Q: The target is acyl-homoserine-lactone synthase from Rhodobacterales.

Target sequence: MIRIFEGRAIHQAPNLRDSMFRDRSAQFIDRHGWEITRDETGREIDQYDPLDPIYVIACDGDRHLGSLRLLPTTGRTMIAEHFAHLAPDGFARRGLMECTRFCIAPGAPSNVSTDLFRETFRLGLARGWDGALGIFDARMMRVYKRIGIAPKLISRDGEDRHAICLGEWTFSRQGLDRLSPRNTLPLAA

Starting minibinder sequence: MKKKTYTREEVAEVVKENFEELDDAARTYGVSDYTAEELVELILDFEDDLSSDEIREALEEYRSR

Here is the predicted structure of the unmutated complex.
């Protein structure tokens, strides 16, 4: 099941919330070796989580299966504060979100990645948002391409698979259709 | 002007690293069941100095292991 938490709503589901933060620790610290910290209960929480982001969460009851986090580009973002060199001048605007912390729980069902992006596109269309930006390791392009939602590459700092990329997704009906399990129709422009 | 060229061992290492990343992604993000041509295309996304034939041949050798 996909749940969307806005404002402070995630704190009304503390077991699910903490399950997500611990899976973030497992993925970003334990598997990927990012130099970030976990708290005394093993949760990975950064300076953007207190800003009341939107969380899109795949779950089975209180068990986190996967998630991603959305912040408006008109507020504080990881892009503006740590990756400004990759961003075009004046990139922030209403209806453009920052997507970060794409996380999948160990042993999660194979459809969770697609379901998360499908519900995110549905949310963006329902809100009239233009799209989302993301910062990612260039190797993640393969993951996004396989899910069916390769972003538009805006910039990169490096030439190899470890380069840091800024990409943009447009929330569109066409993108949403590509995320449907049975939709294999060509997308002609 | 000099174009980058690769030894057979360099091609094999590049293909091995790319395949291992795809396998890790399959476990992490639930992406799997790439065709041989999909794998070649995915590797070309980052290794555009290699040819499709070089990648295909190296991938076949690695997977036959």
């Amino acid at each position: 099941m996909i749940r969307i938490f806005e404002g402070r709503a995630i704190h009304q589901a503390p077991n699910l919330r903490d399950s997500m933060f611990r899976d973030r620790s497992a993925q970003f610290i334990d598997r990927h070796g990012w130099e970030i910290t976990r708290d005394e209960t093993g949760r990975e929480i950064d300076q953007y989580d207190p800003l009341d982001p939107i969380y899109v969460i795949a779950c089975d009851g209180d068990r986190h299966l996967g998630s991603l986090r959305l912040l408006p580009t008109t507020g504080r973002t990881m892009i503006a504060e740590h990756f400004a060199h990759l961003a075009p001048d004046g990139f922030a605007r209403r209806g453009l979100m920052e997507c970060t912390r794409f996380c999948i729980a160990p042993g999660a069902p194979s459809n969770v990645s697609t379901d998360l992006f499908r519900e995110t596109f549905r949310l963006g269309l329902a809100r009239g948002w233009d799209g989302a930006l993301g910062i990612f390791d260039a190797r993640m392009m393969r993951v996004y391409k396989r899910i069916g939602i390769a972003p538009k590459l805006i910039s990169r700092d490096g030439e190899d698979r470890h380069a840091i990329c800024l990409g943009e997704w447009t929330f569109s009906r066409q993108g949403l259709d590509r995320l449907s399990p049975r939709n294999t129709l060509p997308l002609a422009a | 002007m000099k174009k980058k060229t690769y030894t057979r061992e360099e091609v094999a290492e590049v293909v091995k690293e790319n395949f291992e990343e795809l396998d890790d992604a399959a476990r992490t993000y639930g992406v799997s069941d790439y065709t041989a041509e999909e794998l070649v295309e995915l590797i070309l996304d980052f290794e555009d100095d290699l040819s499709s034939d070089e990648i295909r041949e190296a991938l076949e050798e690695y997977r036959s292991r």

All structures and outcomes here are computed predictions, not measurements.

What does N to Y at binder position 18 do?

A: It is predicted to be neutral, so the starting design remains the baseline. N18, in the first helix, hydrogen-bonds to target R142, whereas Y18 rests against target R161. Binder Y29 also gains a hydrogen bond to the backbone of target F102. The gains and the loss may roughly cancel.

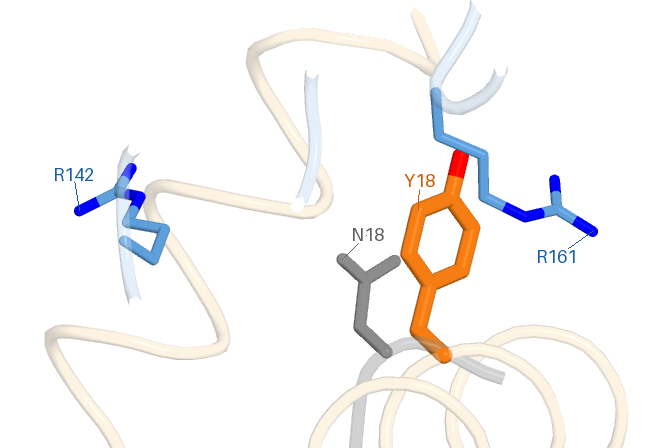
N to Y at position 18, with the old side chain gray, the new one orange, and target R142 and R161 blue. Only one of the repeated predictions is pictured each time, with dashes for its possible hydrogen bonds; the discussion ignores those that don't recur across predictions.

Q: What about E to N at position 21, L to Y at 22 and D to W at 33?

A: That combination is predicted to be deleterious. In the baseline, E21 forms salt bridges with target R139 and R161, L22 lies against target R142, and the backbone of D33 hydrogen-bonds to target R146. Removing acids near these arginines may hurt, but the variant cannot be placed reliably on the target.

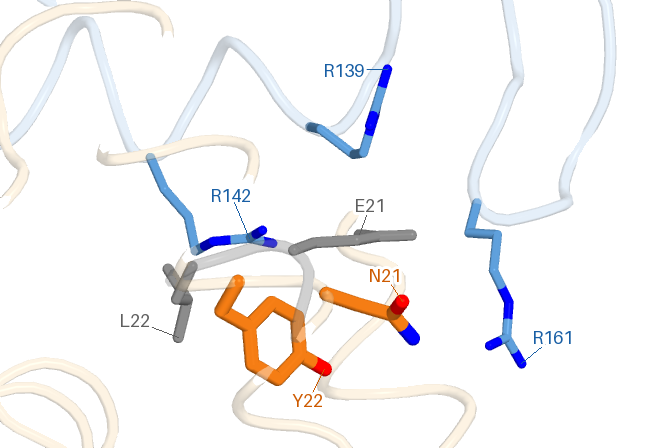
E to N at position 21 and L to Y at 22, with target R139, R142 and R161.

Q: And K to E at position 16, Y to L at 34 and L to I at 42?

A: The predicted effect is deleterious. Binder K16 has no stable target contact, while Y34 in the loop leans on target R146 and L42 in the second helix meets target R142. Reshaping these two might loosen the packing, though the new arrangement is uncertain.

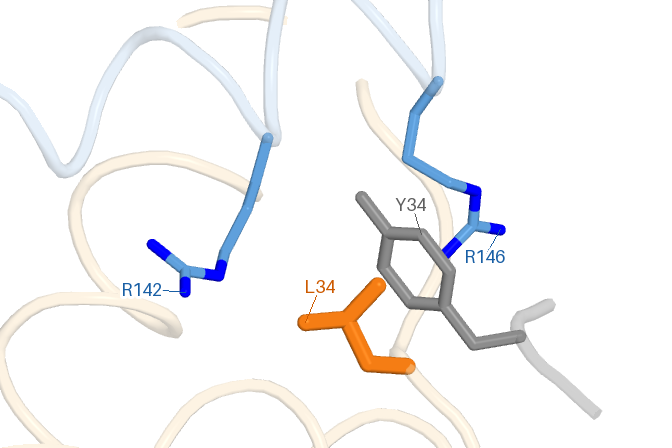
Y to L at position 34, beside target R142 and R146.

Q: How does G to A at position 30 fare alone?

A: On this baseline, it is predicted to be deleterious. G30 sits in the loop and just grazes target S110. The alanine variant has no dependable placement, so contacts do not explain the cost of one methyl group.

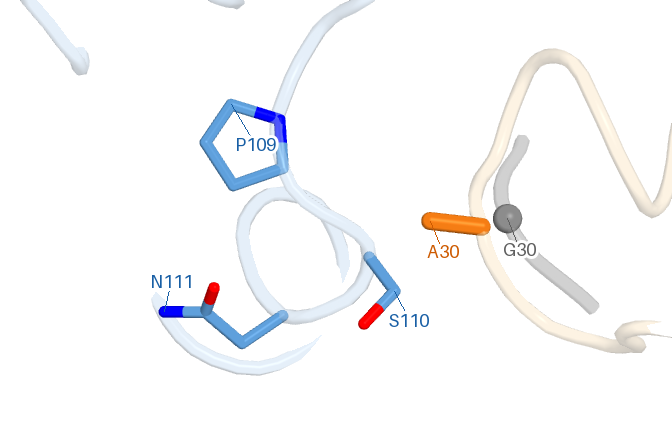
G to A at position 30, near target P109, S110 and N111.

Q: What happens with E to D at position 21, V to E at 31, Y to F at 34 and F to W at 46?

A: Together they are predicted to be deleterious. They alter the acid pairing with target R139 and R161, two loop residues against target R146, and the ring touching target A138, R142 and R161. The resulting contacts are unclear, and no single substitution can be blamed.

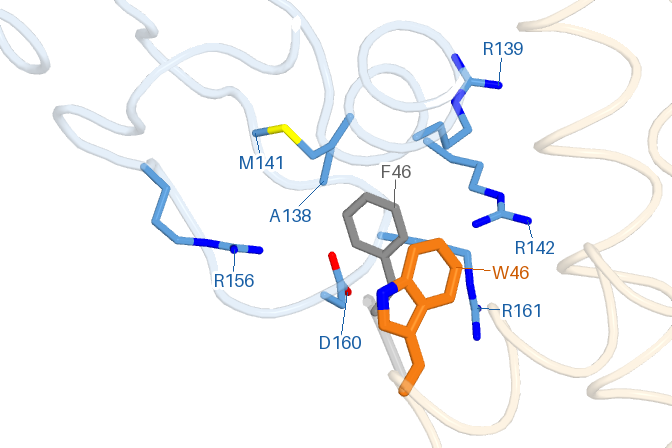
F to W at position 46, among target residues including A138, R142 and R161.

Q: And S to D at position 32?

A: This comes out neutral in the prediction and is not kept. The backbone hydrogen bond from S32 to target R146 disappears, D32 finds no lasting partner, and binder T28 stops packing against target R31. These losses appear to matter little.

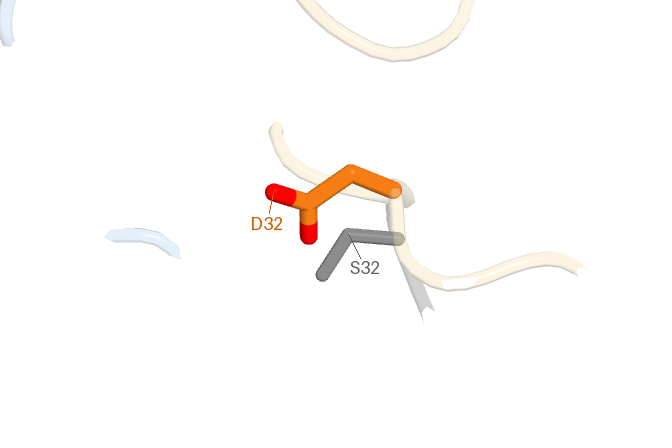
S to D at position 32, with no target residue close enough to draw.

Q: What of A to D at position 25, G to L at 30, V to W at 31 and F to V at 46?

A: The set is predicted to be deleterious, and how it sits is uncertain. A25 originally brushes target V143, so aspartate may put a charge against a nonpolar surface. A bulkier loop near target S110 and R146, or losing the binder's F46 ring, could also contribute.

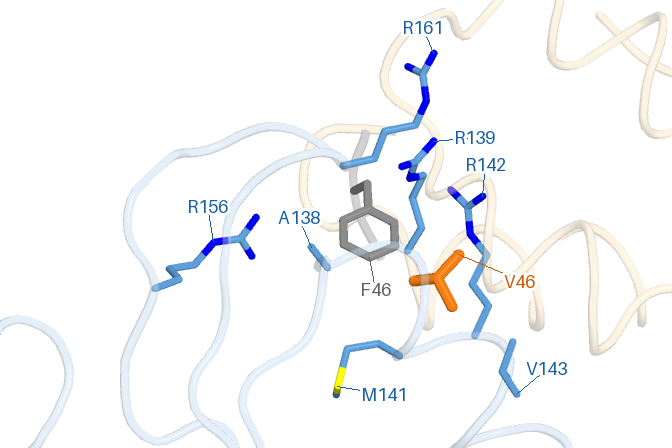
F to V at position 46, laid onto the earlier design's pose, near target A138, R142 and R161.

Q: What does E to Q at position 21 do?

A: It is predicted to be neutral, leaving the baseline unchanged. Glutamine keeps glutamate's length but lacks the charge for salt bridges with target R139 and R161. That charge may be dispensable, although the variant's position is too uncertain to show what replaces those bridges.

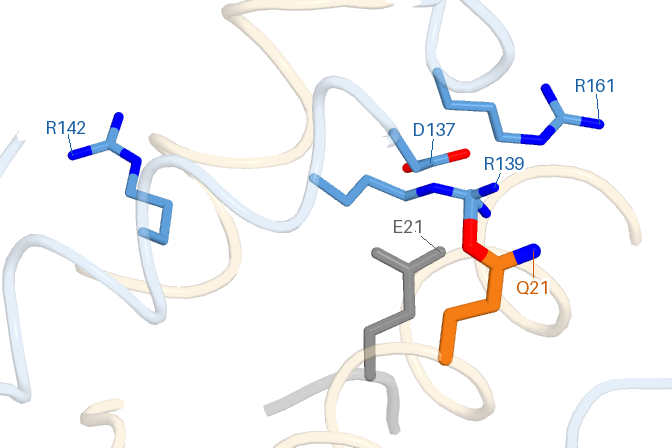
E to Q at position 21, with target D137, R139, R142 and R161.

Q: And S to G at position 32?

A: This substitution is predicted to be beneficial and enters the baseline. The backbone hydrogen bond to target R146 is lost and G32 makes no consistent contact, so its contacts do not explain the gain. Since aspartate loses the same bond without benefit, glycine's backbone freedom may help the loop settle.

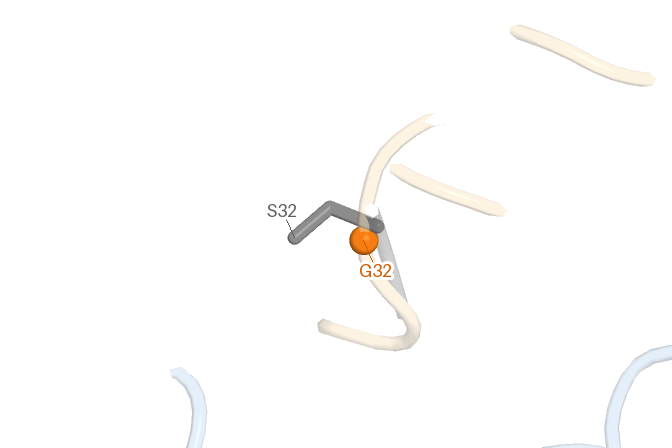
S to G at position 32, with no target residue near enough to show.

Q: How about E to D at position 21, G to S at 32 and A to P at 36?

A: The prediction is strongly deleterious, with no trustworthy arrangement of the complex. Serine reverses the previous gain, and aspartate shortens the reach toward target R139 and R161. Binder A36 has no regular target contact, but proline there could disturb the second helix.

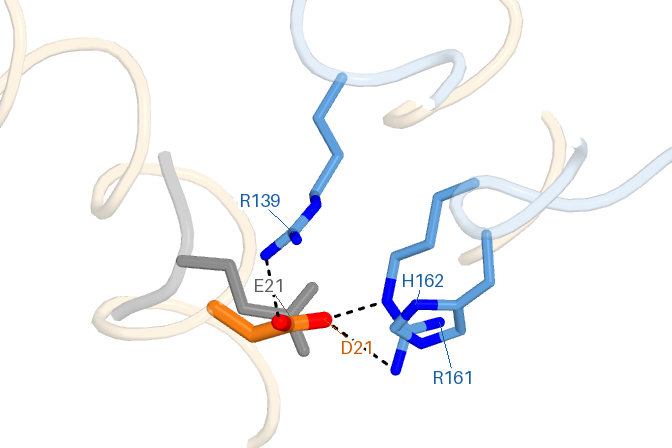
E to D at position 21, with target R139, R161 and H162.

Q: What about D to E at position 24, V to L at 31, L to A at 39 and L to Y at 42?

A: Overall they are predicted to be neutral and are not carried forward. L31 still holds target R146 but trades target I147 for V143, while Y42 adds target R139 to the existing contact with R142. Possibly offsetting this, binder T28 loses its hydrogen bond to target R31, and binder N18 leaves target R161.

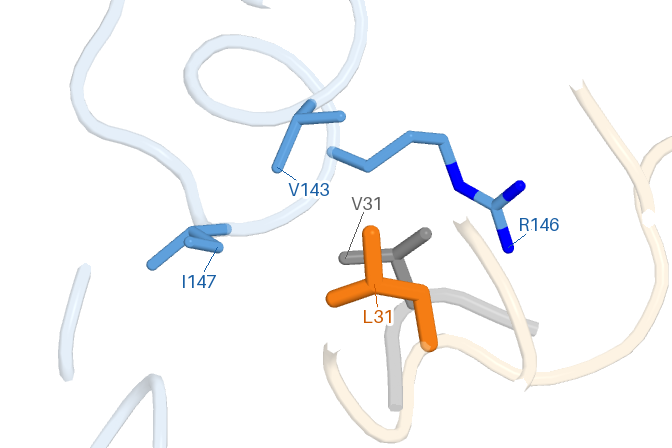
V to L at position 31, with target V143, R146 and I147.

Q: And N to Y at position 18, A to L at 25 and L to F at 42?

A: This variant is predicted to be strongly beneficial and becomes the baseline. Y18 adds a hydrogen bond to target R161. Where alanine only skimmed target V143, L25 packs against both V143 and R139, and F42 spans target R139 and R142. Binder E41 gains a salt bridge to target R142, while binder E47 loses one to target R161.

Arginine's flat head and aliphatic stem both offer packing surfaces, which may explain why larger side chains suit this patch. Y18 alone was neutral earlier, but the individual contributions here are unresolved.

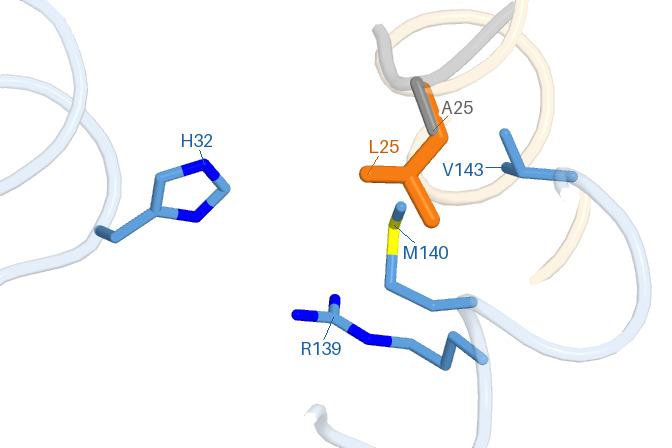
A to L at position 25, with target H32, R139, M140 and V143.

Q: What follows from E to N at position 17, D to A at 24, Y to L at 29 and D to L at 33?

A: A strongly deleterious effect is predicted. L29 still touches target F102, I104, M140 and V143 but lacks tyrosine's hydrogen bond to target Q27. A24 gives up the salt bridge to target R31, while L33 keeps the backbone bond to target R146. The lost polar contacts may be responsible, along with reduced packing by binder V31 and Y34.

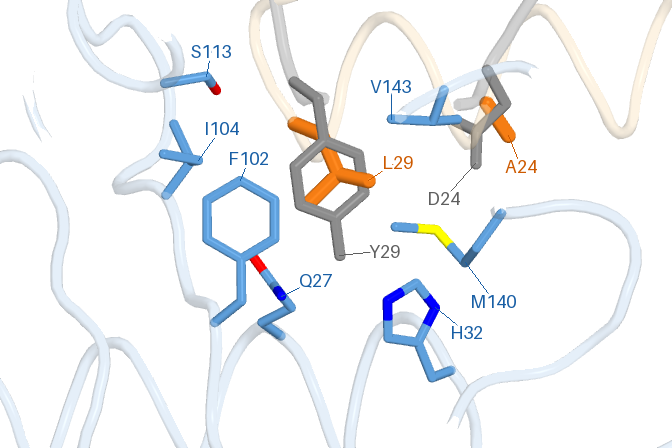
Y to L at position 29 and D to A at 24, with target residues including Q27, F102, I104 and M140.

Q: And Y to E at position 18, D to E at 24, D to L at 45 and F to N at 46?

A: These are predicted to be deleterious, and the binder shifts. E18 gains salt bridges to target R142 and R161, but binder positions 24, 41 and 45 lose theirs. N46 makes only glancing contacts where phenylalanine covered target A138, D160 and R161. The new charge pairs apparently cannot compensate.

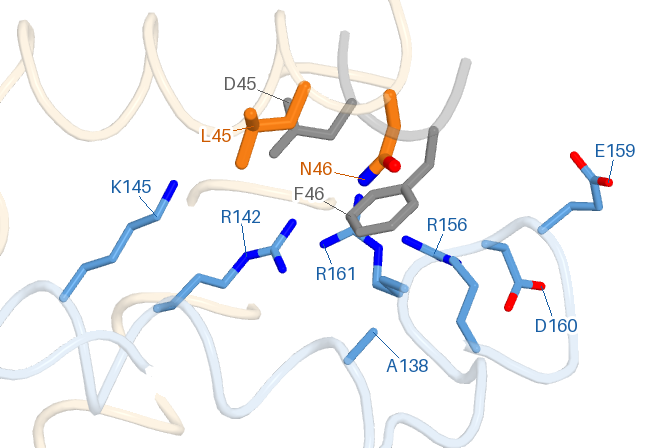
F to N at position 46 and D to L at 45, near target A138, R142, E159 and R161.

Q: What does G to A at position 30 do on the current baseline?

A: Here it is predicted to be neutral and is not adopted. A30 lightly touches target I104, A108 and P109 as well as S110. Binder G32 and E41 gain backbone hydrogen bonds, while binder Y29 loses packing against target I104. Its earlier cost therefore seems to depend on the surrounding sequence.

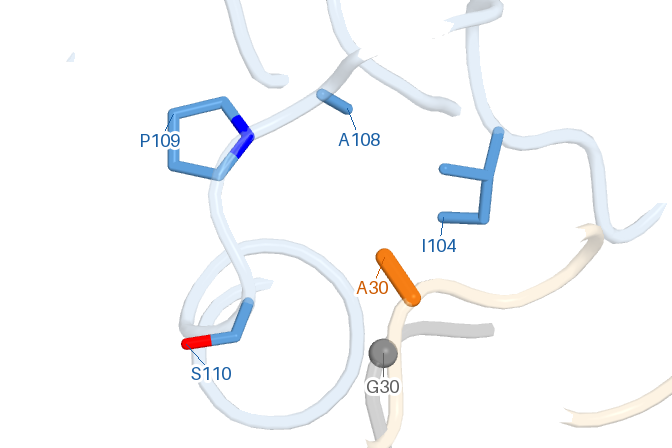
G to A at position 30, with target I104, A108, P109 and S110.

Q: What if G to A at position 30 comes with Y to M at 34, A to L at 36 and L to A at 39?

A: The group is predicted to be beneficial, and all four join the baseline. M34 stays against target R146 but loses tyrosine's hydrogen bonds to the backbone of target R142 and V143. A30 makes only light contacts, and L36 and A39 make no steady ones. Binder Y29, however, gains packing against target Q27 and a hydrogen bond to target H32. Because A30 alone was neutral, the benefit may involve an indirect adjustment through the other substitutions.

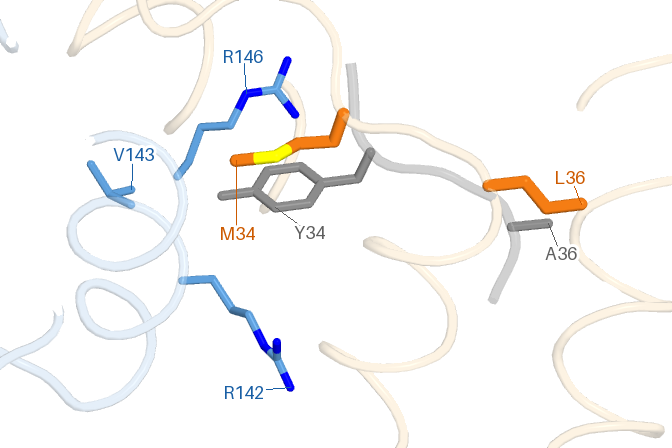
Y to M at position 34 and A to L at 36, with target R142, V143 and R146.

Q: How about Y to N at position 18, E to Y at 21, L to Y at 25 and G to S at 32?

A: That variant is predicted to be strongly deleterious and has no reliable placement. It removes the ring against target R161, the E21 salt bridges and the favorable loop glycine. Tyrosine may also be too bulky where L25 fits against target R139 and V143.

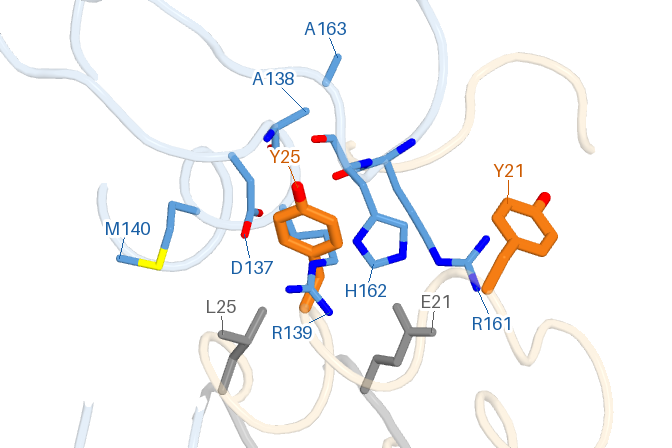
L to Y at position 25 and E to Y at 21, laid onto the earlier design's pose, near target R139, M140 and R161.

Q: And D to Y at position 24, T to A at 28, Y to L at 29 and F to E at 46?

A: The predicted outcome is strongly deleterious. The side chains that bond to target Q27, R31 and H32 are replaced, and an acid takes the place of the ring beside target D160. Lost bonds and charge repulsion are plausible causes, but the new geometry is unresolved.

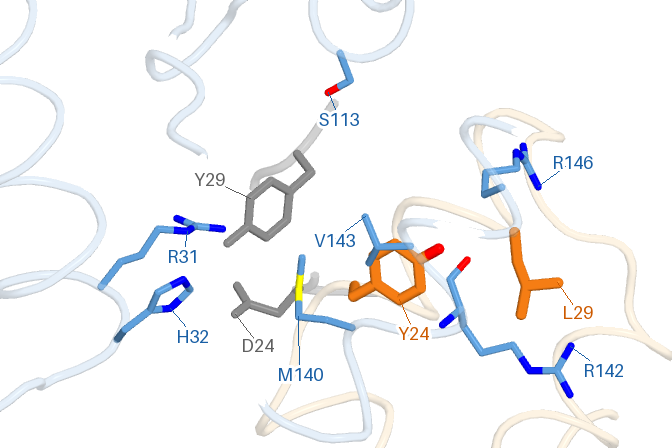
Y to L at position 29 and D to Y at 24, laid onto the earlier design's pose, near target R31, H32, M140 and V143.

Q: Which design is best overall?

A: It carries Y18, L25, A30, G32, M34, L36, A39 and F42. Together these substitutions are predicted to be strongly beneficial relative to the start, and the interface is modelled with confidence.

Final sequence: MKKKTYTREEVAEVVKEYFEELDDLARTYAVGDMTLEEAVEFILDFEDDLSSDEIREALEEYRSR

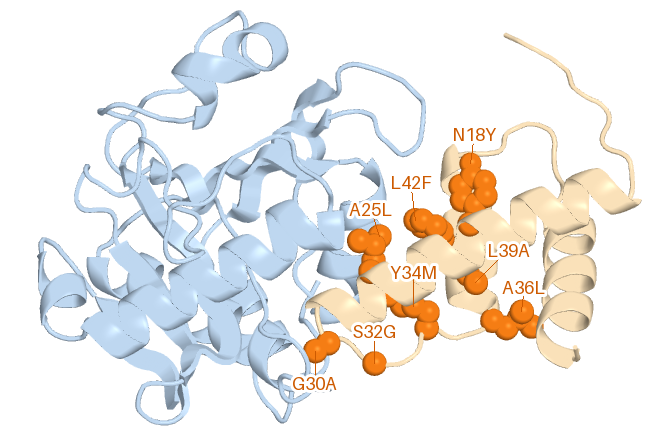
The final complex, with the target pale blue, the binder pale orange and side chains that differ from the start as orange spheres.

Q: What does this target want from a binder?

A: The predictions favor meeting its arginines with both packing and acids. Aromatic residues at binder positions 18, 42 and 46 and leucine at 25 cover target R139, R142, V143 and R161. Around them, binder E17 and E21 pair with target R161, D24 with target R31, E38 with target R146, and E41 and D45 with target R142.

They also favor tyrosine at binder position 29, which combines nonpolar packing with hydrogen bonds to target Q27 and H32, and a loop with glycine at 32 whose neighbors hold target R146.

Variants that replace the binder's Y29 or F46, put aspartate or tyrosine at 25, or introduce proline at 36 are predicted to fare worse. Those choices look best avoided, although each appears only alongside other substitutions.